# Mutating a minibinder against nicotinamide-nucleotide adenylyltransferase

The target was nicotinamide-nucleotide adenylyltransferase from unclassified Halobacteriales.

Target sequence: MRGFYPGRFQPFHGGHRRFVERIADEVDEVVVGVGSAQASHTGRNPFTAGERVTMAHRALADLETTTYVVSIEDVGQHALWPAHVRTQCPRFEVVYTNNPMVERVCEEDGLDVSGVELIDRDRYNGTDVRRRMVEGDTWRDRVPEATVDVVEEVDGVKRLRRVVEHGQHSVDGSGDDSH

Starting binder: DAEEAVYDIMLKAANGKFESDEETADEIEDRVKDYVNIEEIIYILEKLQFEEDDEGLQKVYYRIKQAFVKRLKEEKR

Modelled complex:
């Protein structure tokens, strides 16, 4: 039996790791779906799909449970998303998400959906991790060491600061042209 | 772009920068009204909520989306 766990993983953080650990108690294998695979180099989505796949793969390598890490591009209509996911992923029997919109879309397509109760939800979220990177606050204790390694390998904090500064310039200051 | 601007305002709302959901919605509309209409703002908020794995932000997106759904219904009366 395989469980499917979708997320953006921007970056893959400690909460994501804990989510997979809890799923692993219920299923034989876990499929980690790296969503919005086409998005990178923005303030909301600084890391490429390949970088996020690397983070997740390395972070989960010590689990006894077999994991597959698959990147999945967005589709324009959420109702088509479950069918798209099924074409891109190993077969799975249950979707794991705490997002009620994802849950409803999957249930309407006839998929079984389960949630996971997480402790310390406020400590682990991608928005806070990215904010800490930009502002120079401590972020490394919020993510697996594998995520730290990938972020440092690609100079990811510098990238994120640059795209946030560029985005602020485009939105806040002028109607300048983008290259 | 409109999506990034909406996202930035939603972060401020989640951090308590606005006194109400209506103030948040006013800020969004003022920021993006030259680029998108109410239906497009609702679409952006739905996309952001669908892609969000933080439960706190999911709830904020939902509340602000509902404020715009109400505005859209009032516009059509």
């Amino acid at each position: 039996m395989r469980g499917f766990y979708p997320g953006r993983f921007q970056p893959f953080h400690g909460g994501h790791r804990r989510f997979v650990e809890r799923i692993a108690d219920e299923v034989d294998e876990v499929v980690v779906g790296v969503g919005s695979a086409q998005a990178s180099h923005t303030g909301r989505n600084p890391f490429t799909a390949g970088e996020r796949v690397t983070m997740a793969h390395r972070a989960l390598a010590d689990l006894e449970t077999t994991t597959y890490v698959v990147s999945i591009e967005d589709v324009g209509q959420h109702a088509l998303w479950p069918a798209h996911v099924r074409t891109q992923c190993p077969r799975f029997e249950v979707v794991y998400t705490n997002n009620p919109m994802v849950e409803r879309v999957c249930e309407e397509d006839g998929l079984d959906v389960s949630g996971v109760e997480l402790i310390d939800r406020d400590r682990y979220n991608g928005t806070d991790v990215r904010r800490r990177m930009v502002e120079g606050d401590t972020w490394r204790d919020r993510v697996p060491e594998a995520t730290v390694d990938v972020v440092e390998e690609v100079d990811g904090v510098k990238r994120l600061r640059r795209v946030v500064e560029h985005g602020q310039h485009s939105v806040d200051g002028s109607g300048d042209d983008s290259h | 772009d409109a999506e990034e601007a909406v996202y930035d305002i939603m972060l401020k709302a989640a951090n308590g920068k606005f006194e109400s959901d209506e103030e948040t919605a006013d800020e969004i509309e003022d920021r993006v009204k030259d680029y998108v209409n109410i239906e497009e703002i609702i679409y952006i908020l739905e996309k952001l909520q669908f892609e969000e794995d933080d439960e706190g932000l999911q709830k904020v997106y939902y509340r602000i989306k509902q404020a715009f759904v109400k505005r859209l219904k009032e516009e059509k009366r």

None of these binders was made or tested; all structures and binding effects are computed predictions.

## 1. E46A and E51V

The double mutant E46A/E51V was predicted to hurt binding badly compared with the starting binder, which remained the parent. Binder E46 had rested against target M101, while E51, also on helix 3, had contacted target R8 and formed a salt bridge with R44. No reliable complex emerged for the mutant. Valine may have suited that polar site poorly, but the two mutations could not be separated.

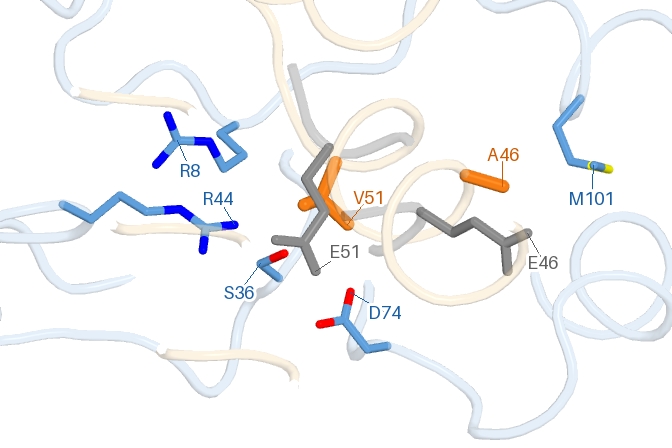
E51V and E46A with target R8, S36, R44, D74 and M101; old side chains are gray, new ones orange and target residues blue. Each close-up shows one of several predicted models, with close polar atoms joined by dashes; the text counts only contacts that most of the models share.

## 2. A14L and D53E

A14L with D53E gave a binder predicted to be tighter, and it became the parent. Position 14 on helix 1 had no consistent target contact before or after. In the loop after helix 3, D53 had hydrogen-bonded to target H16. E53 kept that bond and added others to H13, R121 (through its own backbone) and the G126 backbone. Glutamate's extra reach was a plausible explanation, although binder E4 also gained contacts with target G43 and R44.

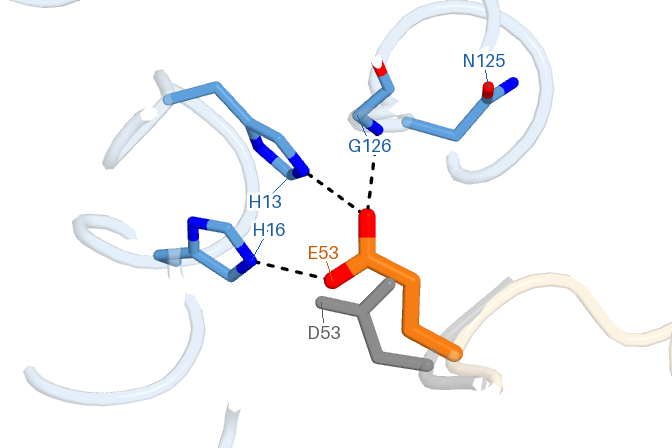
D53E with target H13, H16, N125 and G126.

## 3. L11F and F50L

The L11F/F50L mutant was expected to be far less able to bind, and was dropped. Binder F50 on helix 3 had nestled among target H78, W81, M101, V102 and V105, with a backbone hydrogen bond to N99. L50 touched only P100, and the binder shifted position. On helix 1, F11 traded leucine's contact with target T127 for R130, R131 and V134. Either the emptied hydrophobic pocket or the added bulk at 11 could have driven the shift.

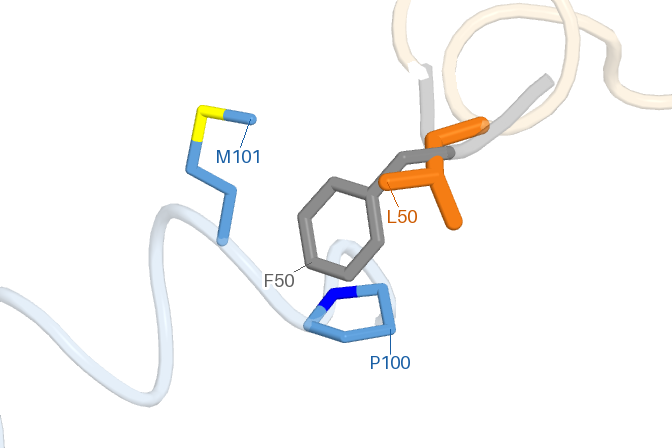
F50L with target P100 and M101, the old binder overlaid on the new pose.

## 4. N37S and Q58M

Against the parent, N37S with Q58M was judged better in predicted binding, so both were kept. Loop position 37 stayed clear of the target. On helix 4, Q58 had only grazed target N99 and P100, whereas M58 packed against N99. The flexible, nonpolar methionine may have fitted that surface more closely, though a contribution from S37 could not be excluded.

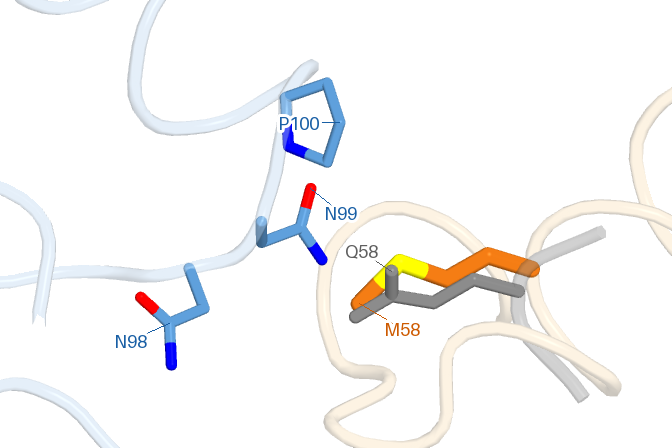
Q58M with target N98, N99 and P100.

## 5. E51G and Q66K

Predicted affinity was about maintained after E51G and Q66K, and the parent stayed. Binder E51 had contacted target R8, S36 and R44, but sat near the like-charged D74. G51 made backbone hydrogen bonds to R8 and R44, and neighboring binder E52 gained salt bridges to both. These contacts, plus relief from the repulsion, may have offset the missing side chain. Position 66 on helix 4 made no lasting contact.

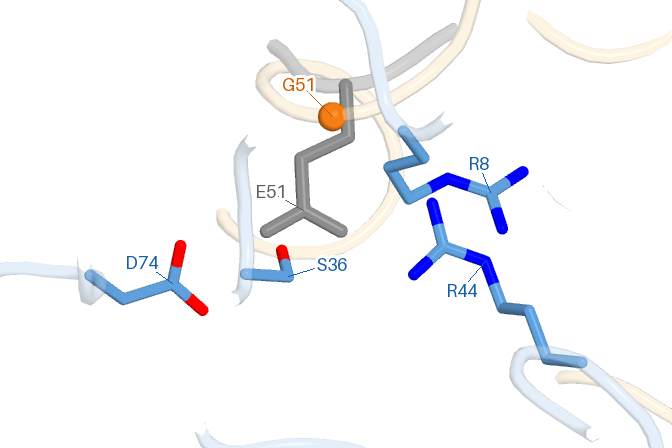
E51G with target R8, S36, R44 and D74.

## 6. E52R and E55D

Under E52R and E55D, the modelled interface became much weaker, and both were discarded. Binder loop residue E52 had bonded to target N99 through its backbone, and E55 on helix 4 had formed a salt bridge with R121. The mutant could not be placed with confidence. A positive charge near the target's arginines may have been repelled, or the shorter aspartate may have missed R121.

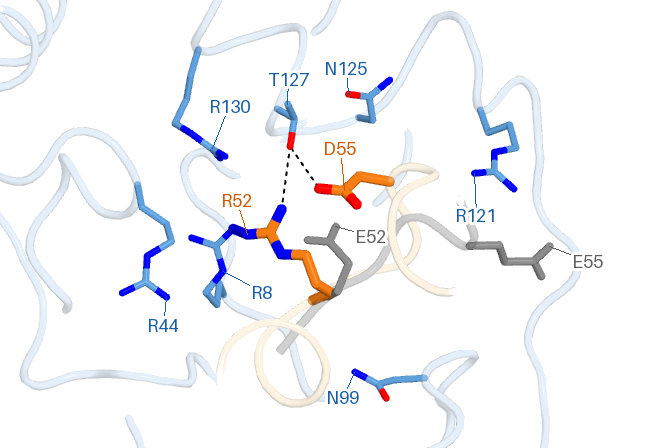
E52R and E55D with target R8, R44, N99, R121, N125, T127 and R130.

## 7. Y7R and R31Y

Y7R together with R31Y was predicted to damage binding severely, so the parent was retained. On helix 1, binder Y7 had lain against target R44 and hydrogen-bonded to T127 and R130. R31 on helix 2 had no persistent contact in the parent. No dependable binding mode was found. Replacing the ring and hydroxyl with a positive charge beside two arginines seemed the likelier cause.

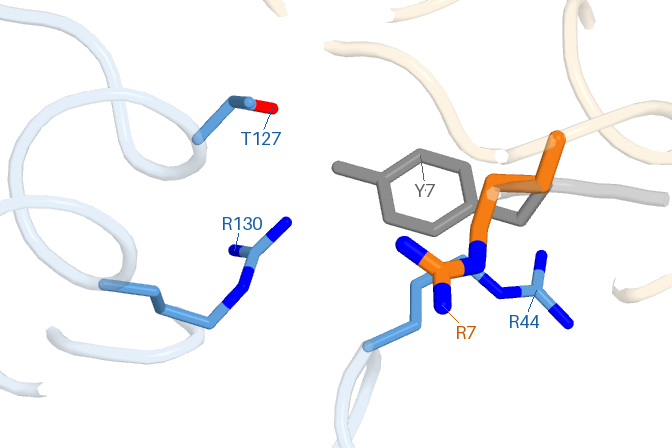
Y7R with target R44, T127 and R130.

## 8. D1G and F50I

D1G with F50I came out as a much looser binder in the prediction and was set aside. Binder I50 retained target H78, M101, V102 and the backbone bond to N99, but lost W81 and V105. Isoleucine was apparently too short to fill the pocket. At the N-terminus, G1 gave up only faint contacts with target T42 and V171. The salt bridge from binder E55 to target R121 also disappeared.

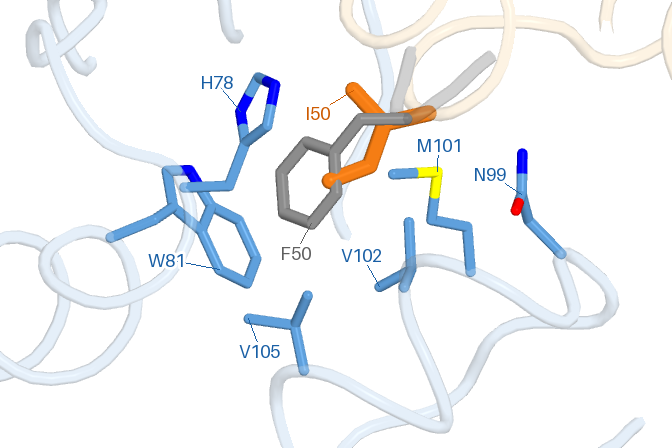
F50I with target H78, W81, N99, M101, V102 and V105.

## 9. Q49L and F50L

The Q49L/F50L mutant was also expected to bind far less well than the parent and was not kept. On helix 3, binder L49 preserved glutamine's backbone bond to target N99 and its packing against M101. L50, like I50, reached H78, M101 and V102 but missed W81 and V105. The repeated pattern suggested that the pocket needed the size and flat face of a ring, beyond simple hydrophobicity.

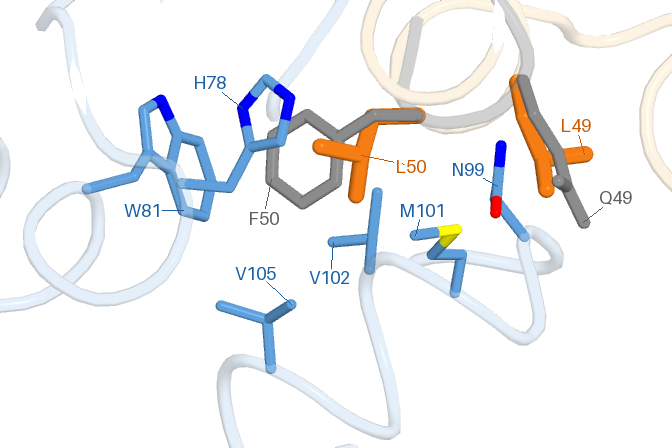
F50L and Q49L with target H78, W81, N99, M101, V102 and V105.

## 10. E51Q and K76N

Computed binding for E51Q with K76N was better than the parent's, making this the new parent. Binder E51 had paired with target R44 at the price of sitting near D74. Q51 gave up the salt bridge and the R8 contact but hydrogen-bonded to S36, R44 and D74. A neutral amide can both donate and accept hydrogen bonds, which probably suited this mix of charges. Position 76, near the C-terminus, stayed off the target, while binder M58 gained contact with target N98.

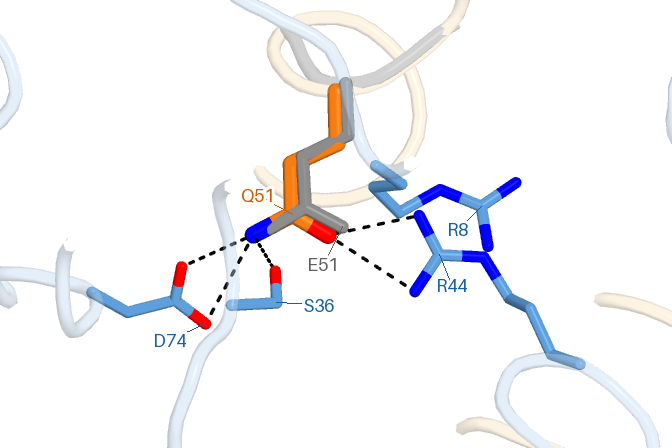
E51Q with target R8, S36, R44 and D74.

## 11. K12H and D54N

After K12H and D54N, predicted affinity held roughly steady, and neither was adopted. Binder loop residue D54 had made a salt bridge to target R121 and a hydrogen bond to N125; N54 merely brushed N125 and T127. Position 12 on helix 1 had no regular contact either way. Binder L57 gained packing against target T127, but the contacts did not clearly explain why the losses cost so little.

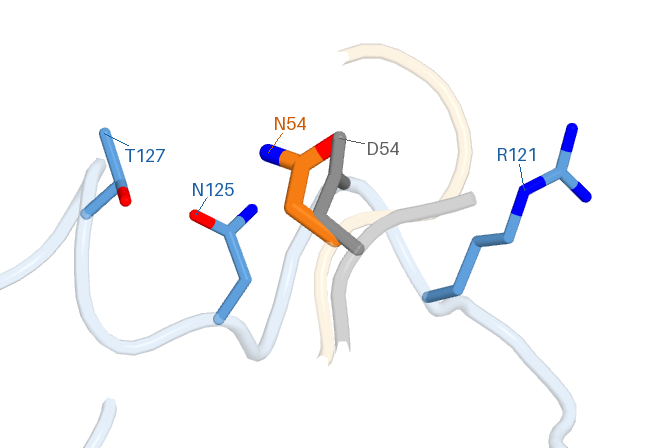
D54N with target R121, N125 and T127.

## 12. K47D and Q49I

With K47D and Q49I, the computed interface weakened, and the parent stood. Binder K47 on helix 3 had formed a salt bridge with target D74, whereas D47 hydrogen-bonded to H78. I49 kept the contacts with target N99 and M101, so the charge reversal near D74 looked the more probable cause. Binder Q51 also lost its bond to target S36.

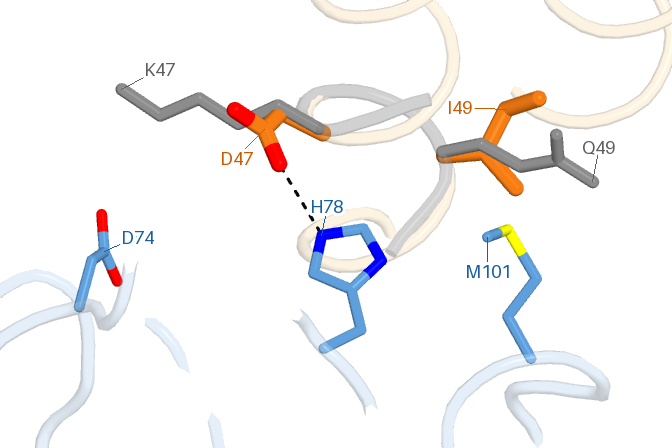
Q49I and K47D with target D74, H78 and M101.

## 13. K47D and E55Y

Pairing K47D with E55Y was predicted to hurt binding, and the pair was rejected. Binder D47 again exchanged the salt bridge to target D74 for a bond to H78. E55 had only skimmed target R121 in this parent, and Y55 packed against N98 and R121. A second decline with K47D pointed toward the lost salt bridge, while the tyrosine's own effect remained unknown.

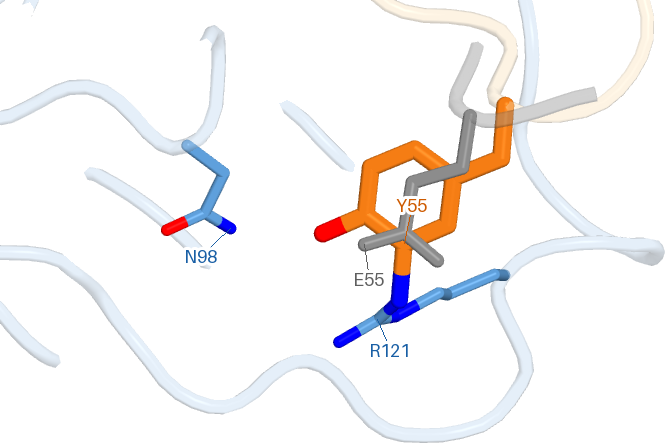
E55Y with target N98 and R121.

## 14. E52T and E53I

E52T with E53I yielded a binder predicted to be far looser, and it went no further. Binder E53 had hydrogen-bonded to target H13 and H16, and the backbones of E52 and E53 had bonded to N99 and N98, respectively. Modelling gave no trustworthy complex. Isoleucine's side chain could not have bonded to the histidines, and two adjacent beta-branched residues may also have distorted the loop.

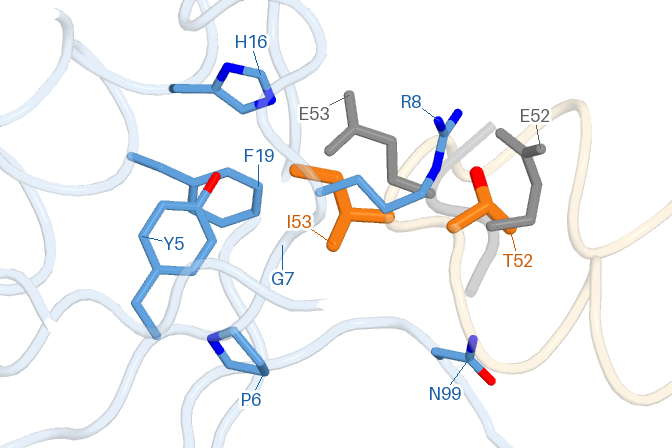
E53I and E52T with target Y5, P6, G7, R8, H16, F19 and N99.

## 15. E4L and D54N

The E4L/D54N mutant was expected to be less able to bind, and the parent was kept. On helix 1, binder E4 had packed along target T42, G43 and R44, hydrogen-bonding to T42 and the backbone of the other two. L4 only rested against T42. N54 again lost the bonds to target R121 and N125. Since D54N had been tolerated alongside K12H, the loss of E4's hydrogen bonds was the stronger suspect.

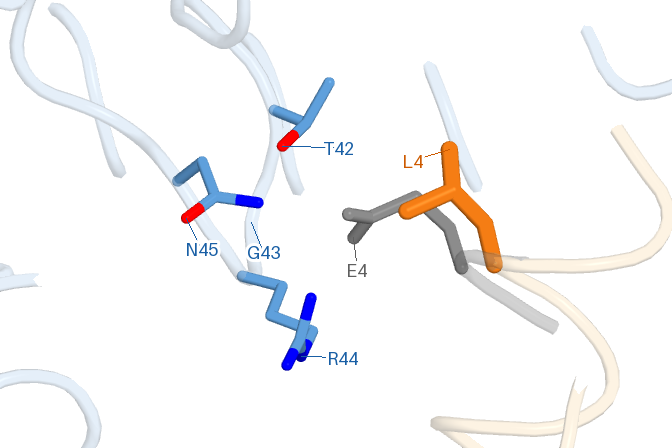
E4L with target T42, G43, R44 and N45.

## 16. Y7L and E46M

Y7L with E46M was judged far worse than the parent in predicted binding and was abandoned. Binder E46 had been in only marginal contact with target H78 and M101, whereas Y7 had engaged R44, T127 and R130. As with Y7R, no convincing complex appeared. Leucine added no charge, so losing tyrosine's ring and hydroxyl offered an explanation common to both mutants, though neither changed Y7 alone.

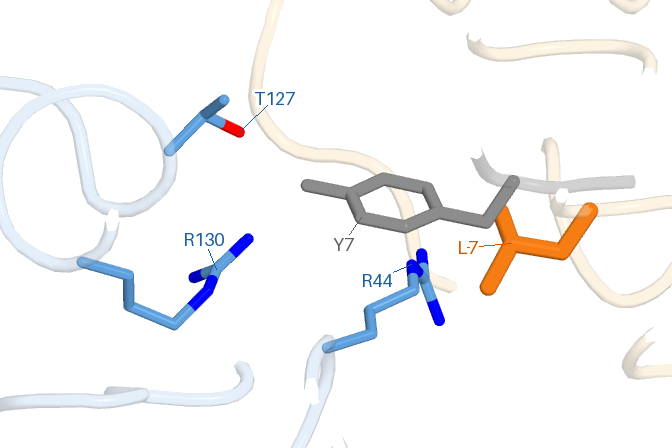
Y7L with target R44, T127 and R130.

## 17. D8S and F50A

Predicted affinity fell sharply after D8S and F50A, leaving the parent in place. Binder A50 kept only the backbone bond to target N99 and packing against M101. Binder Y43 and E46 picked up contacts with target H78, apparently without making up for the ring. On helix 1, D8 had made no stable contact and S8 scarcely reached target V171, so the vacated pocket probably accounted for the drop.

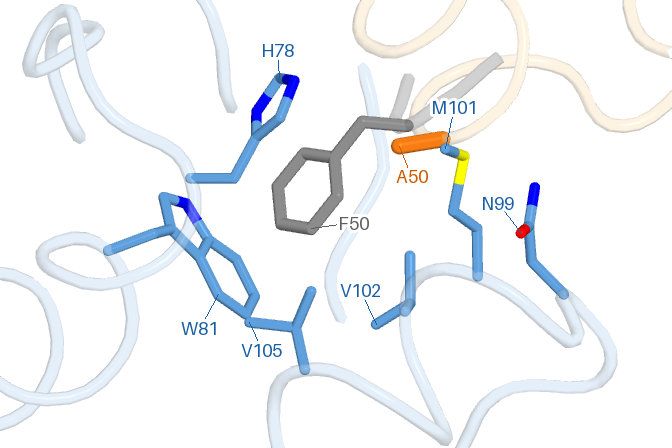
F50A with target H78, W81, N99, M101, V102 and V105.

## What the predictions favored

The best design was mutant 10, carrying A14L, N37S, E51Q, D53E, Q58M and K76N. It had a confidently modelled interface and was predicted to bind far better than the starting binder.

Final binder: DAEEAVYDIMLKALNGKFESDEETADEIEDRVKDYVSIEEIIYILEKLQFQEEDEGLMKVYYRIKQAFVKRLKEENR

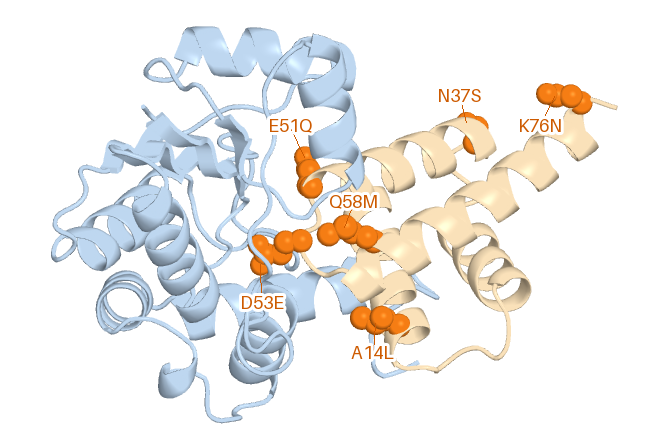
The final complex, with the target pale blue, the binder pale orange and side chains that differ from the start as orange spheres.

Because mutations came in pairs, these preferences were inferences. The predictions favored phenylalanine at binder position 50, filling the pocket of target H78, W81, M101, V102 and V105, and tyrosine at 7, against R44, T127 and R130. Every mutant that replaced either fared far worse.

Around those anchors, they favored glutamate at binder 4 for the target's T42 to R44 stretch, lysine at 47 for D74, glutamine at 51 between R44 and D74, glutamate at 53 for H13 and H16, and methionine at 58 against N98 and N99. The backbone of binder residues 49, 50 and 52 also bonded to target N99, while the charge at 54 seemed dispensable.

The changes to avoid, by these predictions, were smaller aliphatic side chains at binder 50, any loss of tyrosine at 7, hydrophobic replacements at the polar positions 4, 51 and 53, an acid at 47, and probably added positive charge facing the target's arginines.